Designing a nanobody against a Carboxylicivirga structural protein

Target, a structural protein from Carboxylicivirga: MSAPWGIRNNNPGNLIYTNIKWNGKLPKEQNKDWRFEIFIAPEYGARAMIKVLKHDIEKGKNAVPALIEEYANKFENNTAAYINTIYQDLKVNTTAKLLPTTNTLRLLVLSITRVENGGNYSSSELFDKAYSMI

Starting nanobody, numbered sequentially along the chain: EVQLVESGGGLVQTGGSLRLSCTASGSMSKFFLMGWYRQVPGTQYELVAGIDSDGSIYYEDSVKGRFTISRDNAKNTLYLQMNSLKPEDTGMYYCAGPLDGYTRLSWGQGTQVTVSS

Computed backbone of the complex, before any changes:
Amino acid sequence: MSAPWGIRNNNPGNLIYTNIKWNGKLPKEQNKDWRFEIFIAPEYGARAMIKVLKHDIEKGKNAVPALIEEYANKFENNTAAYINTIYQDLKVNTTAKLLPTTNTLRLLVLSITRVENGGNYSSSELFDKAYSMI
Amino acid sequence: EVQLVESGGGLVQTGGSLRLSCTASGSMSKFFLMGWYRQVPGTQYELVAGIDSDGSIYYEDSVKGRFTISRDNAKNTLYLQMNSLKPEDTGMYYCAGPLDGYTRLSWGQGTQVTVSS
Repeated sequence: MSAPWGIRNNNPGNLIYTNIKWNGKLPKEQNKDWRFEIFIAPEYGARAMIKVLKHDIEKGKNAVPALIEEYANKFENNTAAYINTIYQDLKVNTTAKLLPTTNTLRLLVLSITRVENGGNYSSSELFDKAYSMI
Repeated sequence: EVQLVESGGGLVQTGGSLRLSCTASGSMSKFFLMGWYRQVPGTQYELVAGIDSDGSIYYEDSVKGRFTISRDNAKNTLYLQMNSLKPEDTGMYYCAGPLDGYTRLSWGQGTQVTVSS
């Protein structure tokens, strides 16, 4: 059985393929997916996740529904269930306003990875490596 | 906000052809990548064909040689010429593309393609 697309792409957040010049992303001619970004190693994909999440929170998308509606890819589906999983994993109530702290970003990376890929494919160790590269 | 409207779907016999069109309400140049996606209900969306701002083109292996994607930026229209249609091409076809470069695509409402045996 093959790993989920996001894990094979080293893109645990399933970031959509765009013209953003992420560190460690494959050159265009090597990306045969065309839906999602492909990174040379998982720490680069996690780094990009952290940067997107941090940026969105800093721009005021700091309630879980607003953040997930901005973050969720359109190849994925049940946004209400997604949001509820994030509430549960972060252990925050529905009125919480997130701050871009290391712990909040860590929990978001772990939780989003689980939702996007159907398993706990990211770790605190991966997060720490990715965060050190920002 | 850019709106996308698909048209050109319908019922066609195996071996037949259809041409899908997708018209954008704003400048299509705002999209780094435009694509045609299809879905059979209960399945994931499949990227069938894509074209980027540089004119590079992607085709899913199952449609290579049968489908042709093209874009007319002056008319803000994306096309999919579908030839040699097979029953497995049946599905709802959407045009979509990333707006603003994040994890979000803008989607049309879709046009149904049904290929009878």

All structures and binding effects here come from computation, not from measurement.

Problem. In the starting binder, Asp52 of CDR2 forms a salt bridge with target Lys28 and rests against target Trp34. What does Asp52→Leu do?

Solution. Predicted affinity is lower, and the mutant cannot be placed reliably on the target. Leucine cannot pair with the lysine's charge, and in this background it apparently gains too little in return.

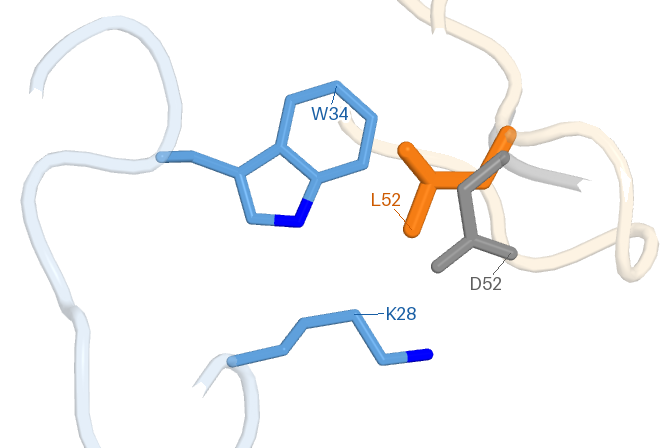
Asp52→Leu near target Lys28 and Trp34, with the old side chain gray, the new one orange and target residues blue. Each close-up shows one of several predicted models, with close polar atoms joined by dashes; a bond that most other predictions lack is treated as absent in the text.

Problem. Binder Leu105, in CDR3, lies against Ile16 in a target loop. How does Leu105→Glu fare?

Solution. The substitution is predicted to be harmless, but no real gain, so it is not kept. Glutamate still touches Ile16 and adds a salt bridge to target Arg35, while binder Tyr102 gains a backbone hydrogen bond to Ile16. These additions may just offset the cost of putting a charge beside a nonpolar side chain.

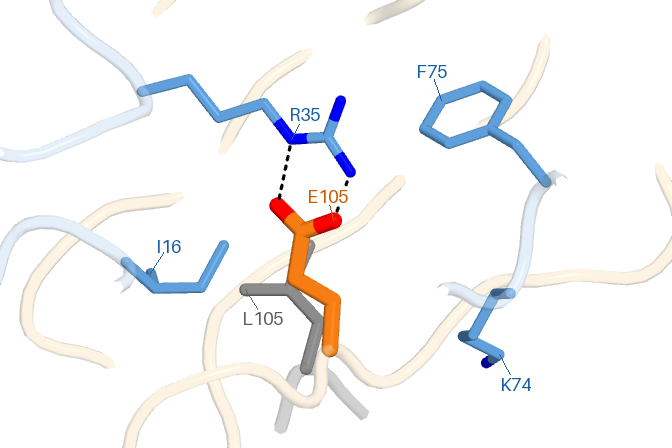
Leu105→Glu with target Ile16, Arg35, Lys74 and Phe75.

Problem. The ring of binder Tyr58, in CDR2, sits against target Trp34. What follows from Tyr58→Glu?

Solution. Predicted affinity decreases sharply, and no dependable binding arrangement emerges. A charged carboxylate is probably a poor replacement for a broad aromatic surface beside tryptophan.

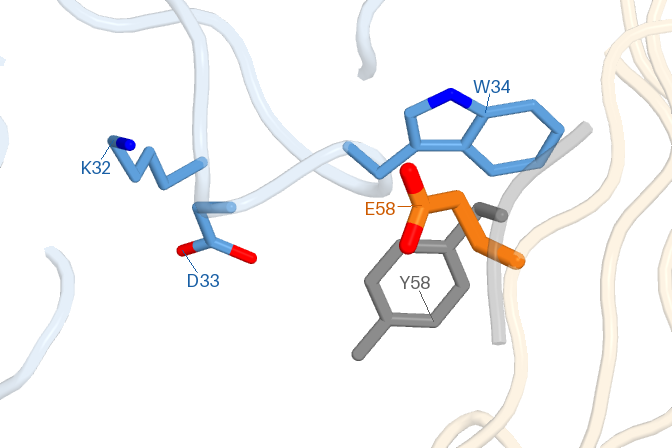
Tyr58→Glu with target Lys32, Asp33 and Trp34.

Problem. Binder Tyr102, in CDR3, only grazes target Thr18. What is the effect of Tyr102→Arg?

Solution. Predicted affinity is about the same, and the starting design remains the running best. Arginine brushes target Thr18 and Ile20, so the position seems too loosely engaged here for the exchange to matter.

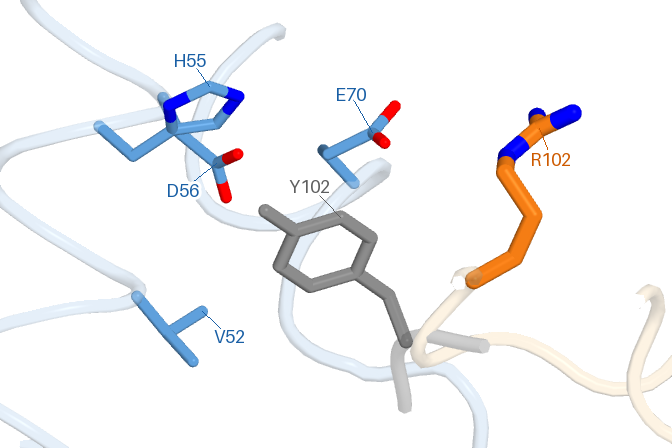
Tyr102→Arg with target Val52, His55, Asp56 and Glu70.

Problem. Return to binder Leu105 and its contact with target Ile16. How does Leu105→Ile compare?

Solution. It is computed to be strongly unfavorable, leaving the binder's placement uncertain. Since glutamate was tolerated, shape may matter more than polarity. Isoleucine branches at the carbon next to the backbone, whereas leucine and glutamate do not, and that could crowd the site or alter the loop.

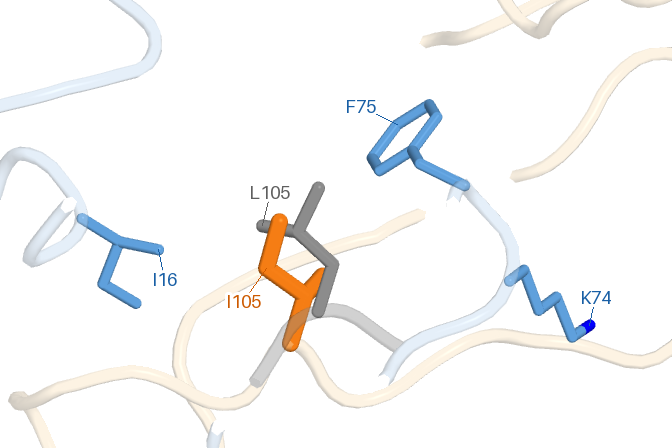
Leu105→Ile with target Ile16, Lys74 and Phe75.

Problem. In CDR1, binder Phe32 covers target Tyr17, Thr18 and Asn19, and binder Leu33 touches target Trp34. What happens with Phe32→His/Leu33→Phe?

Solution. The pair is predicted to be harmful, and the modelled complex is unreliable. Histidine offers a smaller, more polar ring and phenylalanine adds rigid bulk. Either could disturb the fit, and this mutant cannot tell them apart.

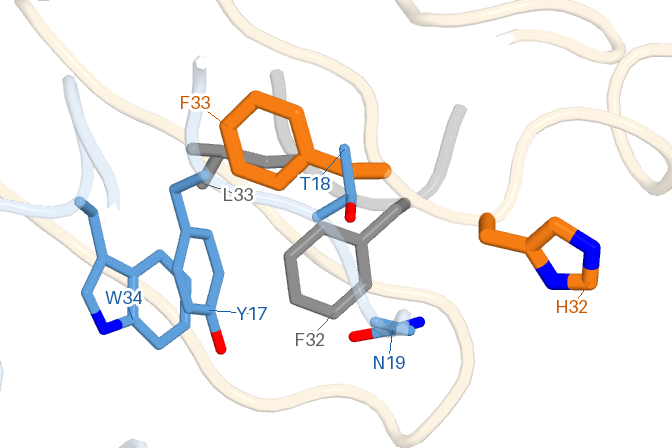
Phe32→His/Leu33→Phe with target Tyr17, Thr18, Asn19 and Trp34.

Problem. Binder Gly101, in CDR3, makes glancing contact with target Ile20. What comes of Gly101→Asp?

Solution. Predicted affinity is far lower, with no well-defined way of docking. So light a contact does not explain the loss. The loop may need glycine's backbone freedom, or there may be no room for a charged side chain.

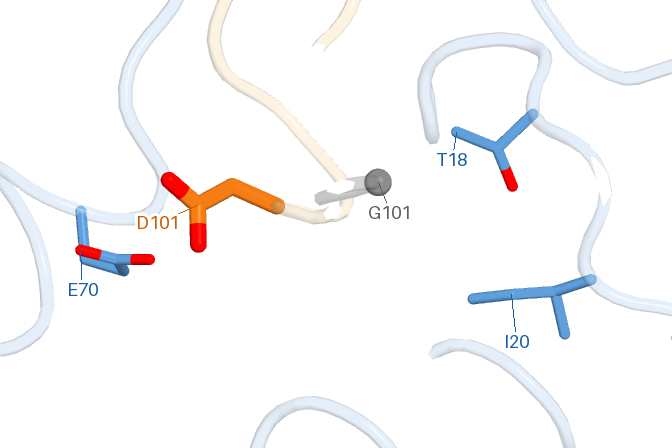
Gly101→Asp with target Thr18, Ile20 and Glu70.

Problem. Binder Leu33 leans on target Trp34. What does Leu33→Arg do on its own?

Solution. Predicted affinity increases, and this mutant becomes the running best. Arg33 lies against both Tyr17 and Trp34 of the target and hydrogen-bonds to the Trp34 backbone. Arginine probably suits the spot because its long chain and flat, charged tip can lie along aromatic rings while donating hydrogen bonds. Elsewhere, binder Arg104 gains contacts with target Asp56, Tyr71 and the Glu70 backbone, while binder Asp52 and Ser56 lose touch with Trp34.

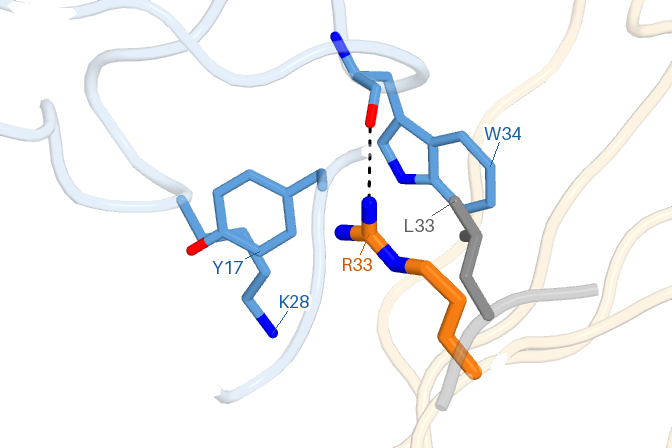
Leu33→Arg with target Tyr17, Lys28 and Trp34.

Problem. With Arg33 in place, binder Asp52 still forms its salt bridge to target Lys28. What does Asp52→Leu do in this setting?

Solution. This time it is predicted to be harmless, though without enough benefit to be kept. Leucine rests against target Lys28 and Trp34, and binder Arg33 shifts its hydrogen bonding to the backbone of target Tyr17 and Arg35. Nonpolar contact now seems to make up for the salt bridge.

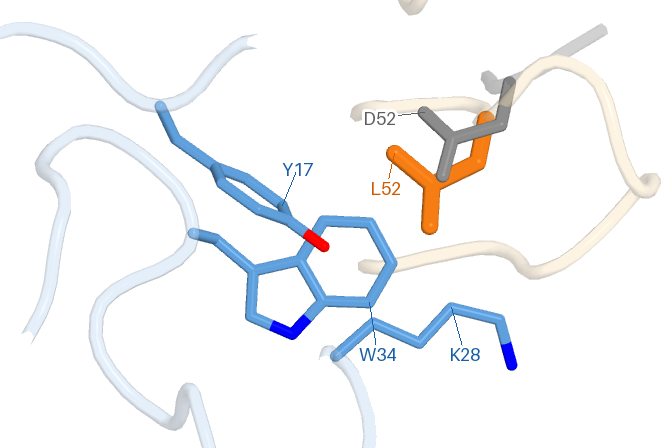
Asp52→Leu in the Arg33 background, with target Tyr17, Lys28 and Trp34.

Problem. In CDR3 of the running best, Pro98 lightly touches target Tyr17 and Thr18, and Tyr102 skims target Thr18 and Ile20. How does Pro98→Asn/Tyr102→Arg fare?

Solution. The pair is computed to be favorable, and both substitutions are carried forward. Asn98 hydrogen-bonds to the backbone of target Tyr17, which proline's side chain cannot do, while Arg102 only grazes target Ile16 and Thr18. Binder Arg104 gains a hydrogen bond to the target's Glu69 backbone and leaves Asp56 and Tyr71. The Asn98 bond is a plausible cause, but Tyr102→Arg was tried alone only in a different background, so the credit stays with the pair.

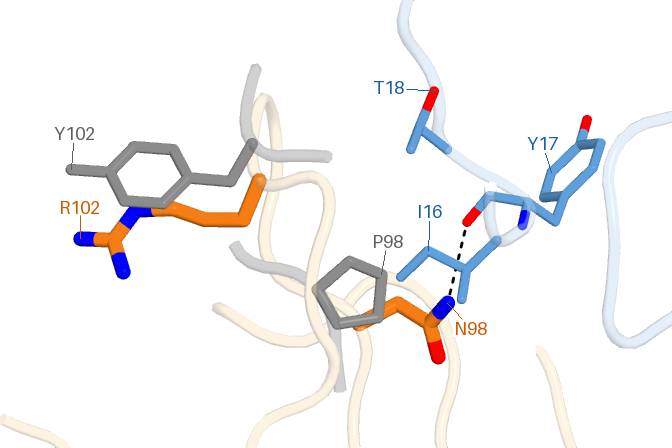
Pro98→Asn/Tyr102→Arg with target Ile16, Tyr17 and Thr18.

Problem. Binder Asp52 remains paired with target Lys28. What is the result of Asp52→Ser?

Solution. Predicted affinity drops steeply. Serine gives up the salt bridge and makes only faint contact with target Trp34. It likely lacks both aspartate's charge and the nonpolar bulk with which leucine can sometimes compensate.

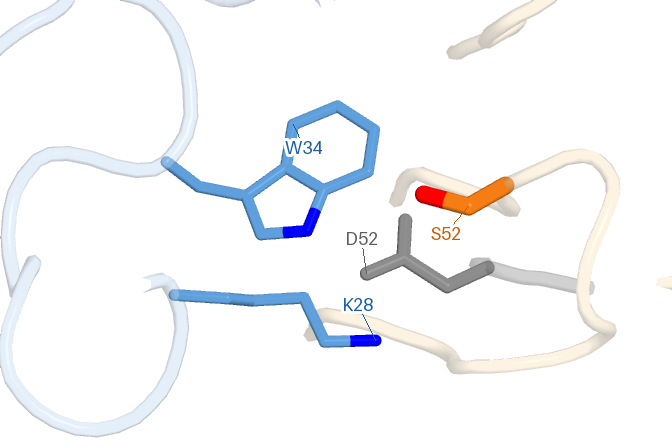
Asp52→Ser with target Lys28 and Trp34.

Problem. Binder Arg104, in CDR3, hydrogen-bonds to the backbone of Glu69 and Glu70 in a target helix and lies against Glu70. What does Arg104→Gly do?

Solution. The substitution is predicted to be harmful. Glycine keeps no lasting contact with the target, which suggests that this acidic patch rewards a long, positive hydrogen-bond donor.

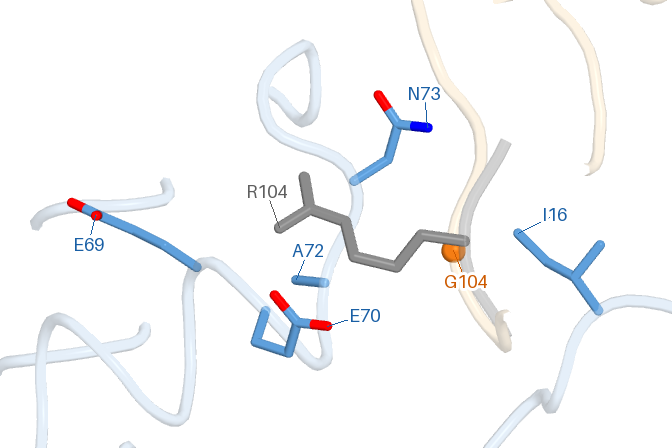
Arg104→Gly with target Ile16, Glu69, Glu70, Ala72 and Asn73.

Problem. Binder Arg33 touches target Tyr17 and Trp34 and hydrogen-bonds to the Trp34 backbone. What happens with Arg33→Asn?

Solution. Predicted affinity is much lower, and the binder finds no convincing position. Asparagine can donate hydrogen bonds too, but it probably has neither arginine's reach nor the nonpolar surface that the original leucine offered Trp34.

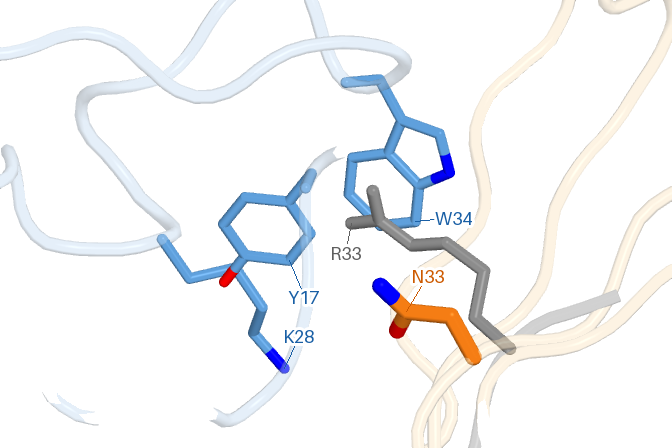
Arg33→Asn with target Tyr17, Lys28 and Trp34.

Problem. Binder Asn98 hydrogen-bonds to the backbone of target Tyr17. How does Asn98→Tyr compare?

Solution. It is computed to be unfavorable. Tyrosine reaches target Trp34, but the bond to Tyr17 disappears, as does the one from binder Arg104 to the target's Glu69 backbone. A compact polar group appears to be worth more here than another ring against the tryptophan.

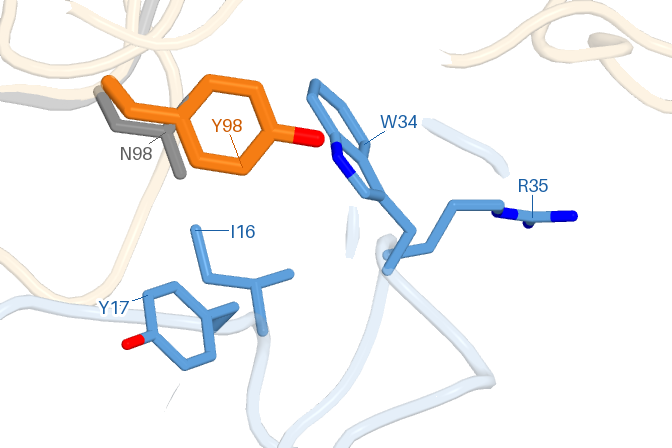
Asn98→Tyr with target Ile16, Tyr17, Trp34 and Arg35.

Problem. In CDR2, binder Gly50 just brushes target Trp34, and binder Ser56 hydrogen-bonds to target Lys28. What follows from Gly50→Glu/Ser56→Trp?

Solution. Predicted affinity decreases greatly, and no trustworthy complex is obtained. Both substitutions add considerable bulk, one brings a charge, and the serine hydroxyl is lost. Crowding is a reasonable guess, but neither substitution can be singled out.

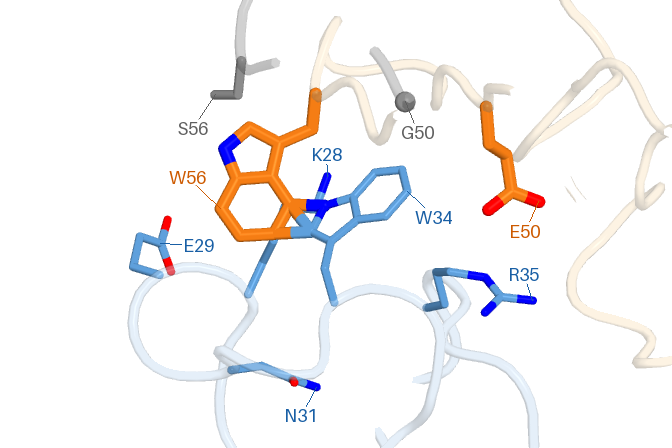
Gly50→Glu/Ser56→Trp with target Lys28, Glu29, Asn31, Trp34 and Arg35.

Problem. The running best carries Arg33, Asn98 and Arg102, and its Asp52 forms the salt bridge to target Lys28. What does Asp52→Leu do here?

Solution. Now it is predicted to be helpful, and it joins the running best. Leucine contacts target Tyr17 as well as Lys28 and Trp34. Binder Ser56 regains Trp34, binder Tyr58 meets target Asp33, and the framework contact with target Phe75 passes from Tyr37 to Tyr94. The same substitution has thus been harmful, neutral and helpful in the predictions. Perhaps the intervening changes seat the binder so that leucine reaches both aromatic rings, repaying the lost salt bridge.

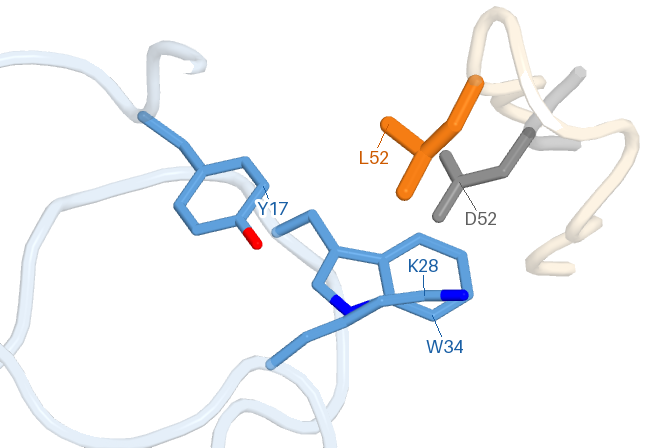
Asp52→Leu in the Arg33/Asn98/Arg102 background, with target Tyr17, Lys28 and Trp34.

Problem. Binder Gly50 now has no persistent contact with the target. What is the effect of Gly50→Thr?

Solution. Predicted affinity is higher, and the mutant takes over as the running best. Thr50 hydrogen-bonds to the backbone of target Asp33, although binder Leu52 loses contact with target Lys28 and binder Tyr94 with target Phe75. A short, neutral side chain with a hydroxyl seems to reach this loop without the crowding or charge that glutamate may have brought.

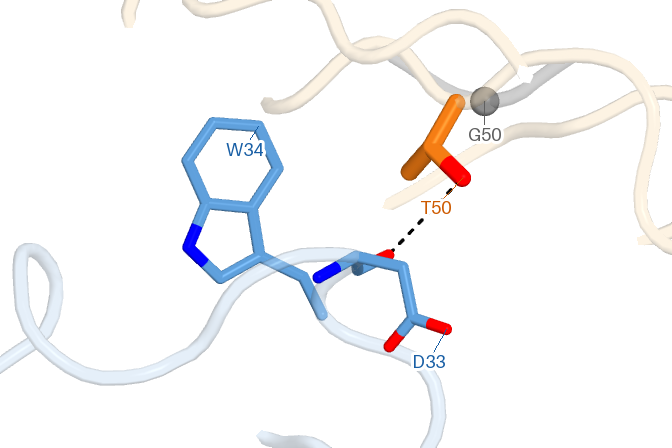
Gly50→Thr with target Asp33 and Trp34.

Problem. Binder Phe32 still lies across target Tyr17, Thr18 and Asn19. How does Phe32→Val fare?

Solution. The substitution is computed to be highly unfavorable, and the binding geometry becomes uncertain. Valine is nonpolar but probably too small to cover this stretch of loop. That agrees with the predicted loss for the histidine-containing double mutant, though it does not prove histidine was responsible.

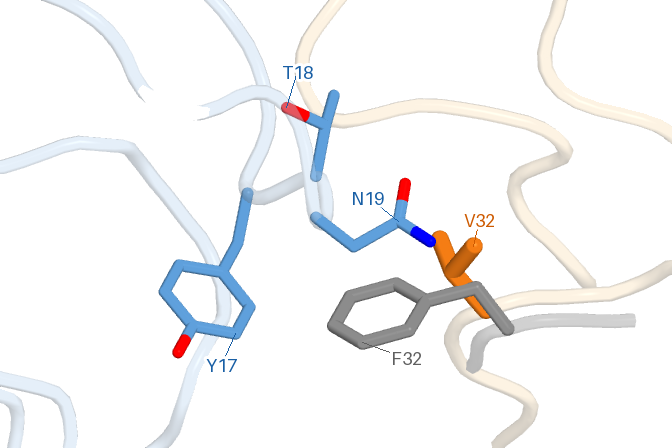
Phe32→Val laid onto the earlier design's pose, with target Tyr17, Thr18 and Asn19.

The best design overall carries Leu33→Arg/Gly50→Thr/Asp52→Leu/Pro98→Asn/Tyr102→Arg. Its predicted affinity is far higher than that of the start, and its interface is modelled with confidence.

Final nanobody: EVQLVESGGGLVQTGGSLRLSCTASGSMSKFFRMGWYRQVPGTQYELVATILSDGSIYYEDSVKGRFTISRDNAKNTLYLQMNSLKPEDTGMYYCAGNLDGRTRLSWGQGTQVTVSS

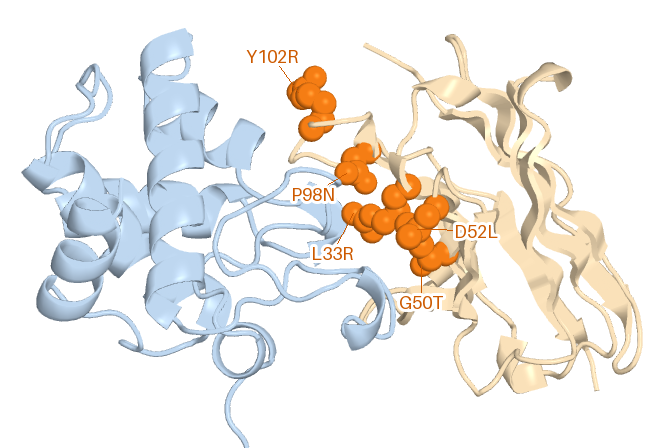
The whole final complex, with the target pale blue, the binder pale orange and side chains that differ from the start shown as orange spheres.

The predictions favor a binder that covers the target's Tyr17 and Trp34 and hydrogen-bonds to the loop backbone around them. On the binder, that means a large aromatic ring at 32, arginine at 33 against both target rings, and tyrosine at 58 beside Trp34. Short polar side chains serve at 50 and 98, where threonine and asparagine bond to the backbone of target Asp33 and Tyr17. Leucine is preferred at 52 only once Arg33, Asn98 and Arg102 are present, and binder Asp54 and Ser56 still supply polar partners for target Lys28.

In CDR3, the predictions favor arginine at 104, which in the final model forms a salt bridge with target Glu70, as does Arg102. Glycine suits 101, where the backbone bonds to target Asn19, and leucine or glutamate suits 105, beside target Ile16. Framework Tyr45 and Trp107 lie against target Phe75, though neither was varied.

The predictions disfavor short side chains at binder positions 32, 33, 52 and 104 (valine, asparagine, serine and glycine respectively), acidic residues at 58 and 101, tyrosine at 98, isoleucine at 105, and the pairs His32/Phe33 and Glu50/Trp56. They also favor retrying a rejected substitution after other parts of the interface have changed.